A tryptophan stands out from a helix of acylphosphatase from Microbacteriaceae, with arginines beside it and a glycine-rich loop close by. This surface is the target for a 93-residue minibinder. Nothing here is measured: the structures and the effects on binding are all computational predictions.

Target sequence: MRFVRVIVRGRVQGVGFRWFARSMAQEHDVSGWVRNRPDGSVEAELCGTADAVDAVLAALRRGPAGAHVRTVESEDATGTPSAGFEIRPTD

Starting binder sequence: SEEEEEKALAAMDRLLDKANRLVKKEFRKKYKKLKNEKEARKVVRKLVKKYGKKALKELRKVDPKGRVEKLFLLYVKEMPEYVFSDLKKEFEQ

The two are predicted to dock like this:
């Protein structure tokens, strides 16, 4: 199992990015969460097999139609796996 | 038309959030605990249909050309599984 923390920057809020991320996570059996941050970025935590997490990261770099992704920063993190993939409120 | 696309995307984003919240709110009011998984999934699907249809009507007012409608419908199609997964986690706490 692999855990990563992700920060996505660009025109990524108000474009359905969180729903896109959840759709990709579901497709690849990746658990975790995604949320909008106050600074305009999208933050996520991805947990799954290395191949599944890599597939979701590649999808986030492309983004949904209407998004413009400038950067995707990811780093290894520690966490507890949970079932499913949650869209969290902005905190 | 770039401005129109941005407005349509923002509306879609907001309306998906609203539909998701309303489905969960009504489910929690009527179904404090999952009776069984199959029945709960059926109820969530019905609620997503209800609020997804309302949200689509609102979307069409802002996006009459249907710029984001296909994408919106894709996310609504996937919403029952996401909502059920979220609700299940709440009841296991």
């Amino acid at each position: 199992m692999r855990f990563v923390r992700v920060i996505v920057r660009g025109r990524v809020q108000g474009v359905g990015f969180r729903w896109f991320a959840r759709s990709m996570a579901q497709e690849h059996d990746v658990s975790g969460w995604v949320r909008n941050r106050p600074d305009g970025s999208v933050e996520a935590e991805l947990c799954g097999t290395a191949d599944a997490v890599d597939a979701v990261l590649a999808a986030l770099r492309r983004g949904p139609a209407g998004a413009h992704v400038r950067t995707v920063e990811s780093e290894d993190a520690t966490g507890t796996p949970s079932a499913g993939f949650e869209i969290r409120p902005t905190d | 038309s770039e401005e129109e696309e941005e407005k349509a995307l923002a509306a879609m984003d907001r309306l998906l959030d609203k539909a998701n919240r309303l489905v969960k709110k009504e489910f929690r009011k009527k179904y404090k605990k999952l009776k069984n998984e199959k029945e709960a999934r059926k109820v969530v699907r019905k609620l997503v249909k209800k609020y997804g249809k309302k949200a689509l009507k609102e979307l069409r007012k802002v996006d009459p050309k249907g710029r984001v409608e296909k994408l919106f419908l894709l996310y609504v199609k996937e919403m029952p599984e996401y909502v059920f997964s979220d609700l299940k986690k709440e009841f296991e706490q």

The tryptophan is the target's Trp19. In the starting model it is surrounded by Leu16 and Asn20 from the binder's first helix and Tyr75, Met79 and Tyr82 from its third. The first helix also runs along the target's Gly14–Gly16 loop. Each candidate is made from, and compared with, the best design so far, called the baseline. All replacements are in the binder.

With p.Met12Gln, the predicted association of the binder with the target seems to deteriorate. Met12, in the first helix, only grazes the target's Val15 and Gly16, yet the glutamine candidate cannot be placed confidently on the target. So light a contact explains little, although a polar amide may be unwelcome beside valine.

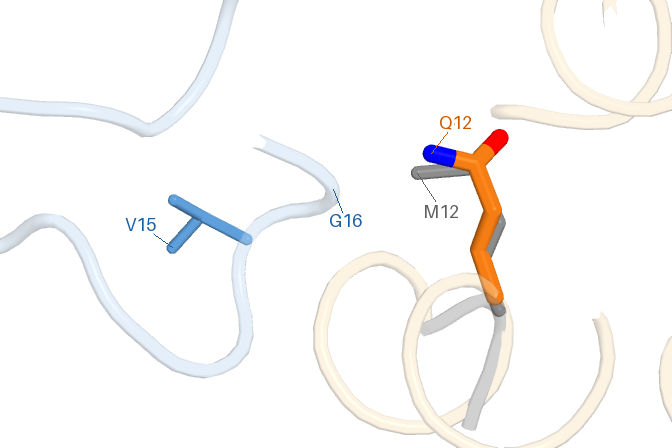
The p.Met12Gln replacement, with the old side chain in gray, the new one in orange and the target's Val15 and Gly16 in blue. Here and below, any dashes link polar atoms that lie close in one sampled model; the text goes by what most predictions agree on, which may be fewer bonds.

Our calculations indicate that p.Asn20Trp disfavors complex formation. The binder's Asn20 rests against the target's Trp19, and no reliable arrangement emerges once it is replaced. A second indole ring probably needs more room than the compact amide leaves.

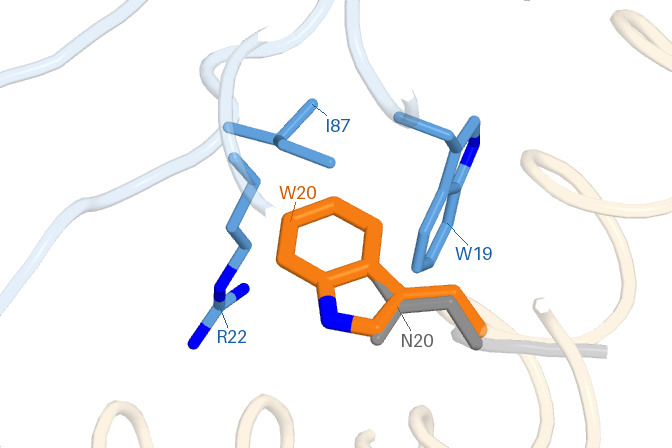
The p.Asn20Trp replacement beside the target's Trp19, Arg22 and Ile87.

For p.Glu81His, predicted binding holds steady versus the baseline. Glutamate and histidine alike brush the target's Gln26 from the third helix, which suggests a peripheral position. The binder's Tyr82 loses its packing against the target's Trp19 at no evident net cost. The replacement is not kept.

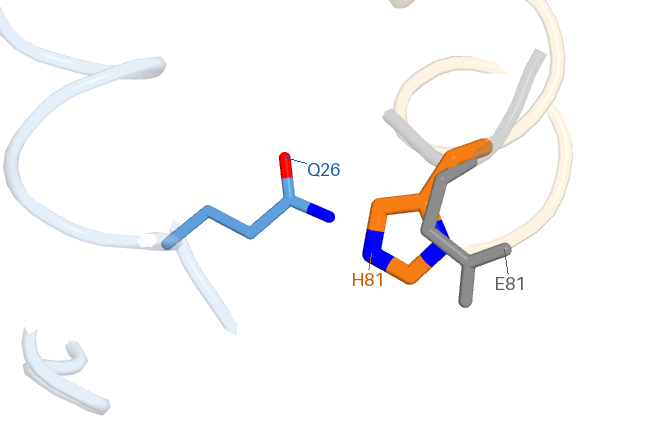
The p.Glu81His replacement near the target's Gln26.

Under p.Leu9Thr, modelled binding to the target is worse. Leu9, in the first helix, lies against the target's Val15 and Gly66, spanning two loops, whereas the threonine candidate has no dependable placement. Threonine is shorter, more polar and less suited to a helix, so it may fail to cover this nonpolar patch.

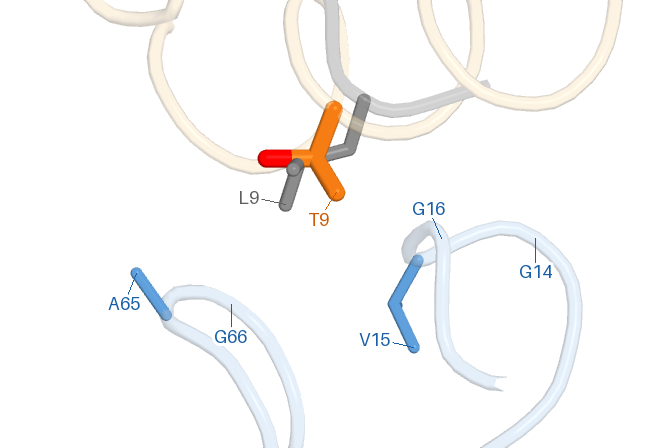
The p.Leu9Thr replacement with the target's Gly14–Gly16, Ala65 and Gly66.

The candidate combining p.Leu9Pro and p.Leu71Phe is built from the baseline and is predicted to be the weaker binder. Leu9 covers the target's Val15 and Gly66, while the third helix's Leu71 just reaches the target's Ala65; the new contacts are uncertain. Proline lacks the amide hydrogen that a helix uses and is the natural suspect, but the two effects cannot be separated.

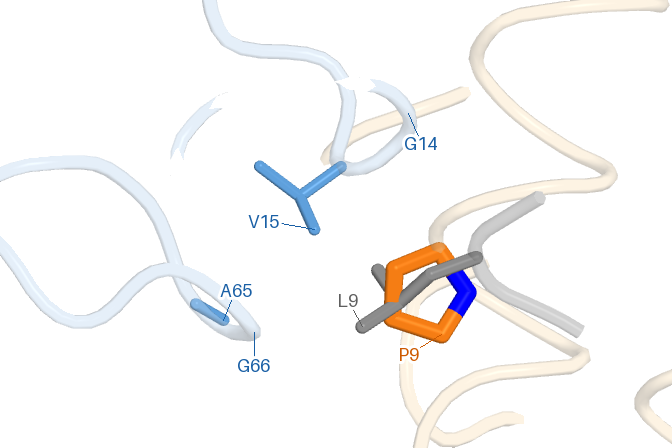
The p.Leu9Pro replacement with the target's Gly14, Val15, Ala65 and Gly66.

With p.Asp13Thr and p.Leu16Tyr, the computed association seems to deteriorate. The binder's Asp13 sits against the target's Gly14, hydrogen-bonds to the backbone of Gly16 and forms a salt bridge with Arg18, while the binder's Leu16 leans on the target's Trp19. No trustworthy complex results. Threonine cannot supply the charge and tyrosine may crowd the indole, so either could be responsible.

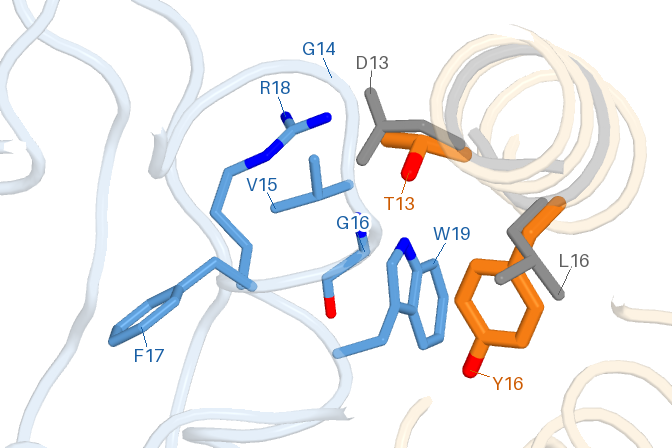
The p.Asp13Thr and p.Leu16Tyr replacements, laid onto the earlier pose, with the target's Gly14–Trp19.

Our calculations indicate that p.Leu9Lys works against complex formation. Leucine's packing on the target's Val15 and Gly66 gives way to an ill-defined complex. Lysine has ample length, but its charged tip would presumably have to shed water against a surface that offers little in return.

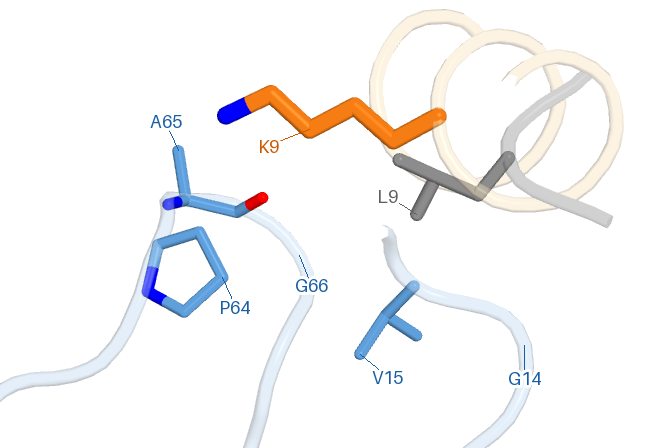
The p.Leu9Lys replacement with the target's Gly14, Val15 and Pro64–Gly66.

For p.Tyr75Ile with p.Tyr82Gln, predicted binding deteriorates versus the baseline. Tyr75 lies against the target's Trp19 and Phe20. Tyr82 meets the target's Trp19 and Arg22, with a backbone hydrogen bond to the latter. The candidate cannot be positioned reliably, plausibly because both broad rings are withdrawn from the tryptophan, though the share of each is unknown.

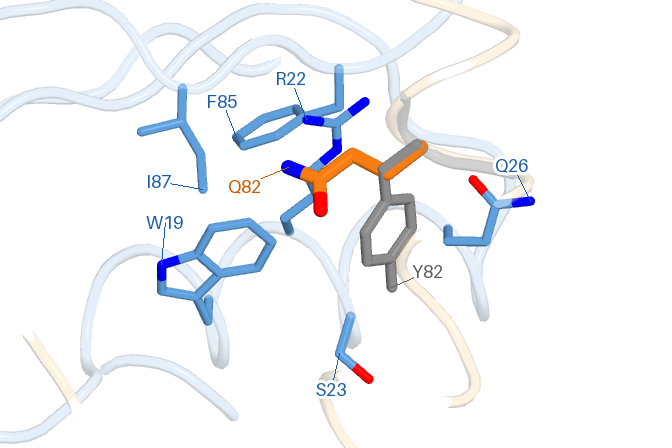
The p.Tyr82Gln replacement, laid onto the earlier pose, near the target's Trp19, Arg22 and Ile87.

Under p.Leu9Glu, binding is expected to be worse. A carboxylate takes the place of the leucine that covers the target's Val15 and Gly66, and the model settles on no clear arrangement. Since threonine, lysine and glutamate all fare poorly, lost nonpolar packing is a likelier cause than the sign of any charge.

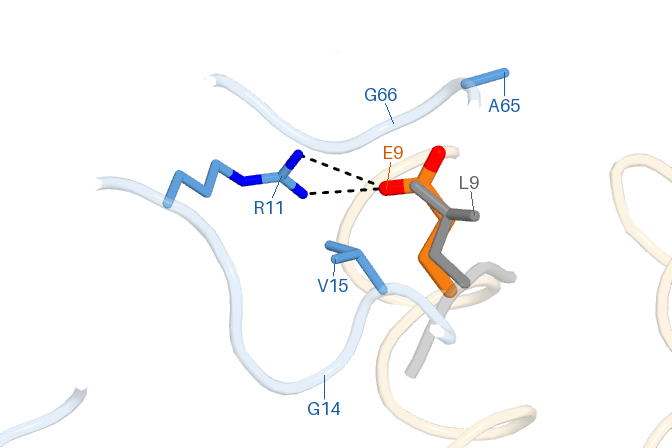
The p.Leu9Glu replacement near the target's Arg11, Val15 and Gly66.

The p.Lys89His candidate, built from the baseline, is computed to bind neither more strongly nor more weakly. Lys89, near the end of the third helix, hydrogen-bonds to the backbone of the target's Ala83 and pairs with the target's Glu86. Histidine keeps no lasting contact, which suggests that these polar links at the rim are worth little in competition with water. The starting design remains the baseline.

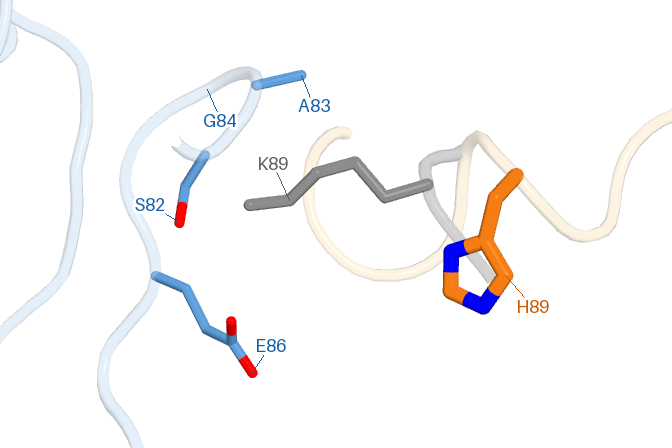
The p.Lys89His replacement with the target's Ser82–Gly84 and Glu86.

With p.Leu16Met, the modelled association seems to weaken. The binder's Leu16 abuts the target's Trp19, and the methionine candidate yields no convincing complex. Both side chains are nonpolar, so shape may be what counts: branched leucine has less freedom to lose on packing than flexible methionine.

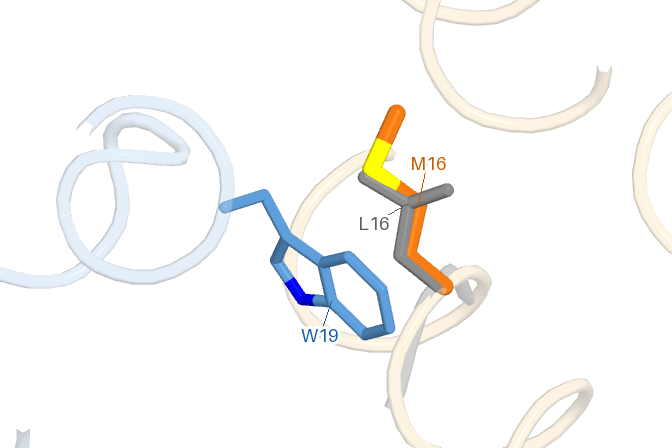
The p.Leu16Met replacement, laid onto the earlier pose, beside the target's Trp19.

Our calculations indicate that p.Tyr82Arg disfavors the complex. Tyrosine lies against the target's Trp19 and Arg22, whereas the position of the arginine candidate is uncertain. Arginine can stack on an indole, but here it removes an aromatic ring and probably brings like charge close to Arg22.

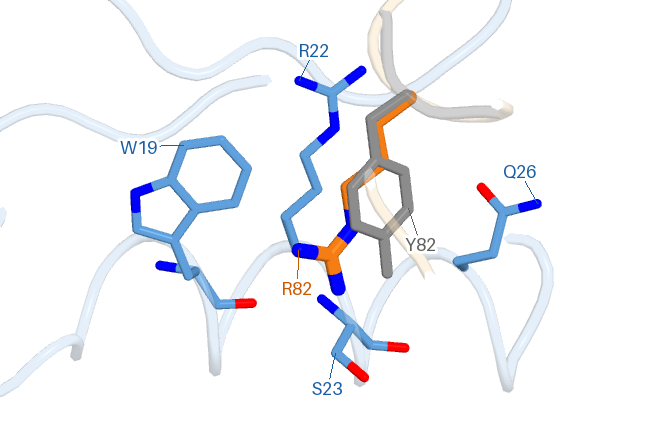
The p.Tyr82Arg replacement, laid onto the earlier pose, with the target's Trp19, Arg22, Ser23 and Gln26.

For p.Asp86Ser, predicted binding improves over the baseline. Asp86, in the third helix, forms a salt bridge with the target's Arg22, while serine makes no persistent contact. The binder's Lys89 also loses its hydrogen bond to the target's Ala83 backbone. These losses do not explain a gain, although a small neutral residue might ease repulsion from the target's nearby Glu86. The candidate becomes the baseline.

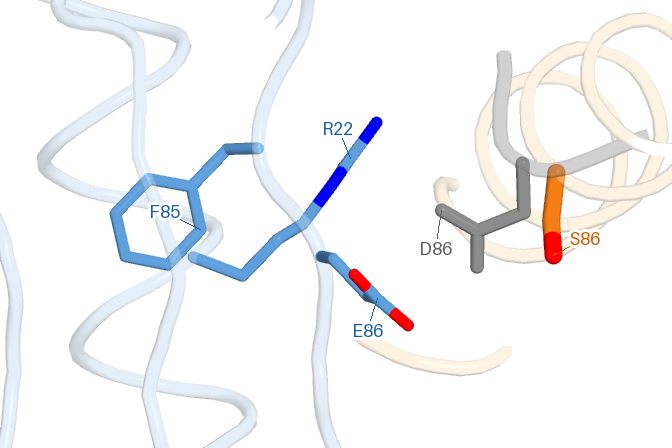
The p.Asp86Ser replacement with the target's Arg22, Phe85 and Glu86.

Under p.Tyr82Phe, computed binding is better. In the current baseline, Tyr82 packs against the target's Trp19, Arg22 and Ile87 and hydrogen-bonds to the Ile87 backbone. Phenylalanine gives up that bond, keeps the packing and extends it to the target's Glu86, while the binder's Asp17 gains a hydrogen bond to the target's Trp19. The ring may seat more comfortably with no hydroxyl to accommodate. Phe82 is carried forward with Ser86.

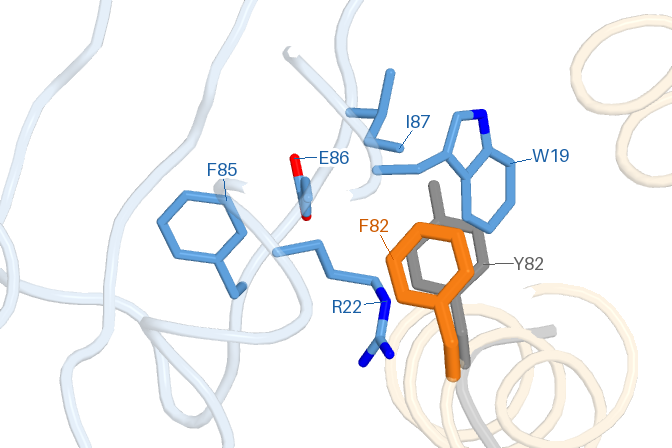
The p.Tyr82Phe replacement with the target's Trp19, Arg22 and Phe85–Ile87.

The candidate with p.Leu16Met and p.Phe82Val is built from this baseline and is predicted to be the weaker binder. Met16 still meets the target's Trp19, and Val82 retains the target's Trp19, Arg22 and Ile87 but not Glu86. Elsewhere, the binder's Asp17 and Asn20 lose their hydrogen bond and packing, respectively, with Trp19, and its Leu9 leaves the target's Gly66. New contacts, from Asp17 to the target's Pro89 and Thr90 and from the binder's Ser86 to the target's Glu86, apparently fail to compensate. Because p.Leu16Met is unfavorable alone in the starting design, valine cannot be assigned the whole loss.

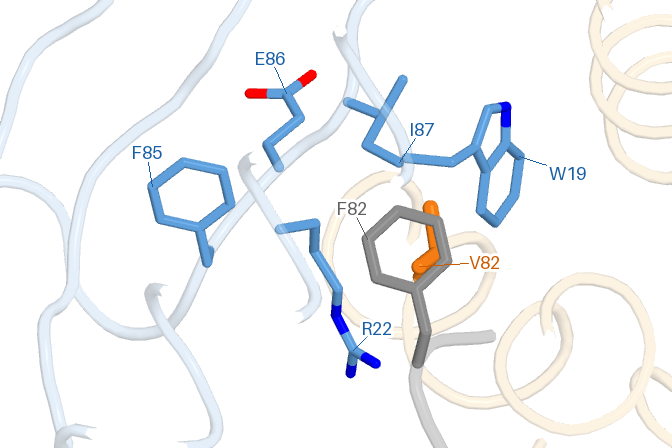
The p.Phe82Val replacement with the target's Trp19, Arg22 and Phe85–Ile87.

With p.Leu9Tyr and p.Glu81Asp, the predicted association seems to deteriorate sharply. Tyr9 lies on the target's Ala65 and Gly66, giving up leucine's contact with Val15, and Asp81 falls short of the target's Gln26. The hydrogen bond from the binder's Asp17 to the target's Trp19 also disappears. Since position 81 tolerates histidine, the bulky tyrosine is the likelier cause, though it is not tested alone.

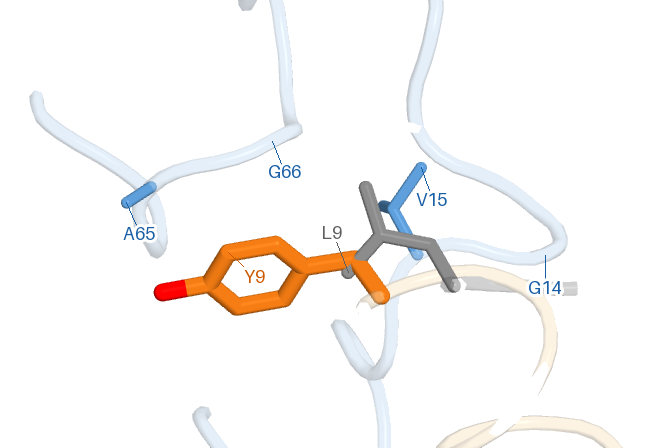
The p.Leu9Tyr replacement with the target's Gly14, Val15, Ala65 and Gly66.

Our calculations indicate that p.Met79Ile disfavors complex formation. Isoleucine, like methionine, touches the target's Trp19, but the binder's Phe82 leaves that ring and picks up the target's Phe85, and the binder's Asp17 loses its hydrogen bond to the tryptophan. Branching close to the backbone may disturb the way neighboring side chains close around the indole.

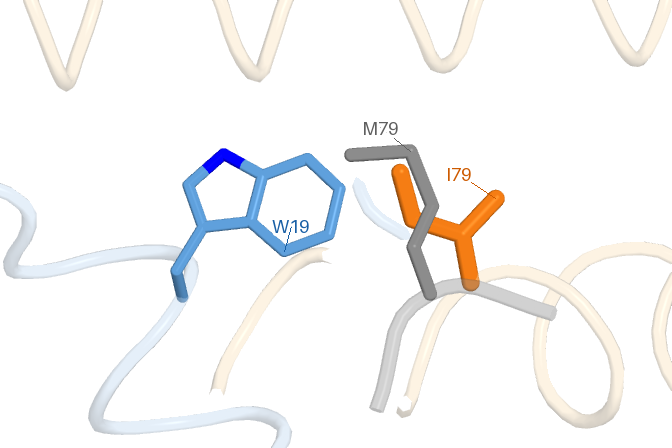
The p.Met79Ile replacement beside the target's Trp19.

For p.Glu6Arg with p.Leu74Lys, modelled binding improves over the baseline. In the first helix, Glu6 forms a salt bridge with the target's Arg11, which Arg6 merely skims. In the third, Leu74 has no regular partner, whereas Lys74 hydrogen-bonds to the target's Ser23. That bond is an easier explanation than the exchange of an ion pair for like charges, but neither replacement is isolated. Both enter the baseline.

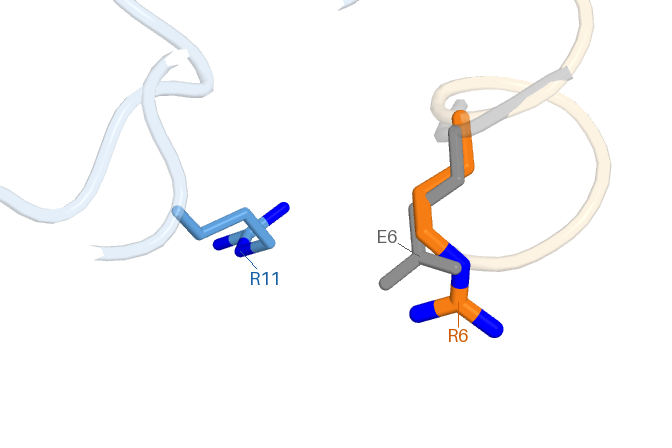
The p.Glu6Arg replacement beside the target's Arg11.

Under p.Leu71Glu, predicted binding is better. Leu71 makes no sustained contact with the target in this baseline. Glutamate lightly touches the target's Pro64, and the binder's Tyr75 gains packing against the target's Ser23. A small adjustment of the third helix may be responsible, since the glutamate's own contact explains little. The replacement is kept.

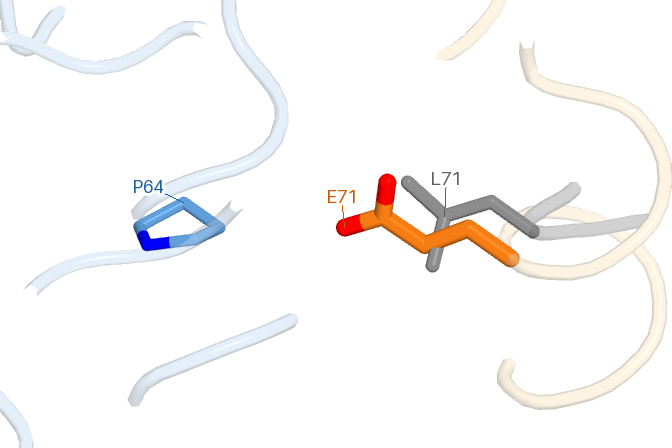
The p.Leu71Glu replacement near the target's Pro64.

The best design overall carries p.Glu6Arg, p.Leu71Glu, p.Leu74Lys, p.Tyr82Phe and p.Asp86Ser. It is predicted to bind far better than the start, and its interface is modelled with confidence.

Final binder sequence: SEEEERKALAAMDRLLDKANRLVKKEFRKKYKKLKNEKEARKVVRKLVKKYGKKALKELRKVDPKGRVEKEFLKYVKEMPEFVFSSLKKEFEQ

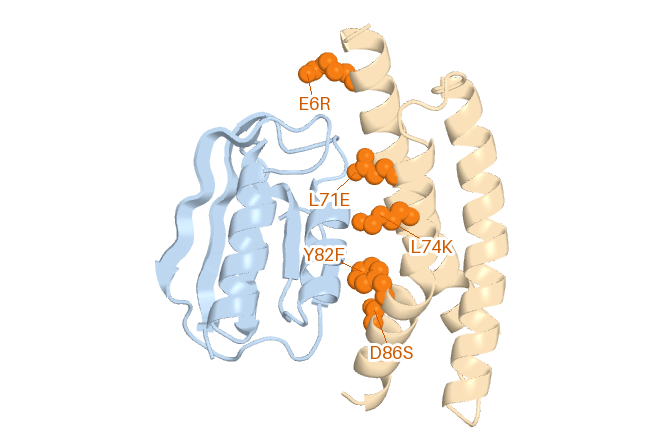
The whole final complex, with the target in pale blue, the binder in pale orange and the side chains that differ from the start as orange spheres.

The predictions favor a binder that encloses the target's Trp19 with closely fitted side chains: leucine at 16, compact asparagine at 20, tyrosine at 75, unbranched methionine at 79 and phenylalanine at 82. Along the target's loops, they favor a medium-sized nonpolar residue at binder position 9, where leucine covers Val15 and Gly66. Polar contacts frame this packing in the final model. The binder's Ala10 and Asp13 bond to the backbone of the glycine-rich loop, its Asp13 and Asp17 pair with the target's Arg18, its Glu78 pairs with the target's Arg22, and its Lys74 and Glu78 bond to the target's Ser23.

At the binder's rim, the predictions favor serine at 86, glutamate at 71 and, as a pair, arginine at 6 and lysine at 74, while the salt bridges from positions 6, 86 and 89 appear dispensable. They argue against a polar or charged residue at 9, methionine at 16, a bulky ring at 20, isoleucine at 79 and arginine at 82. On the less certain evidence of paired replacements, they also discourage proline or tyrosine at 9, removal of the carboxylate at 13, and loss of the aromatic rings at 75 and 82.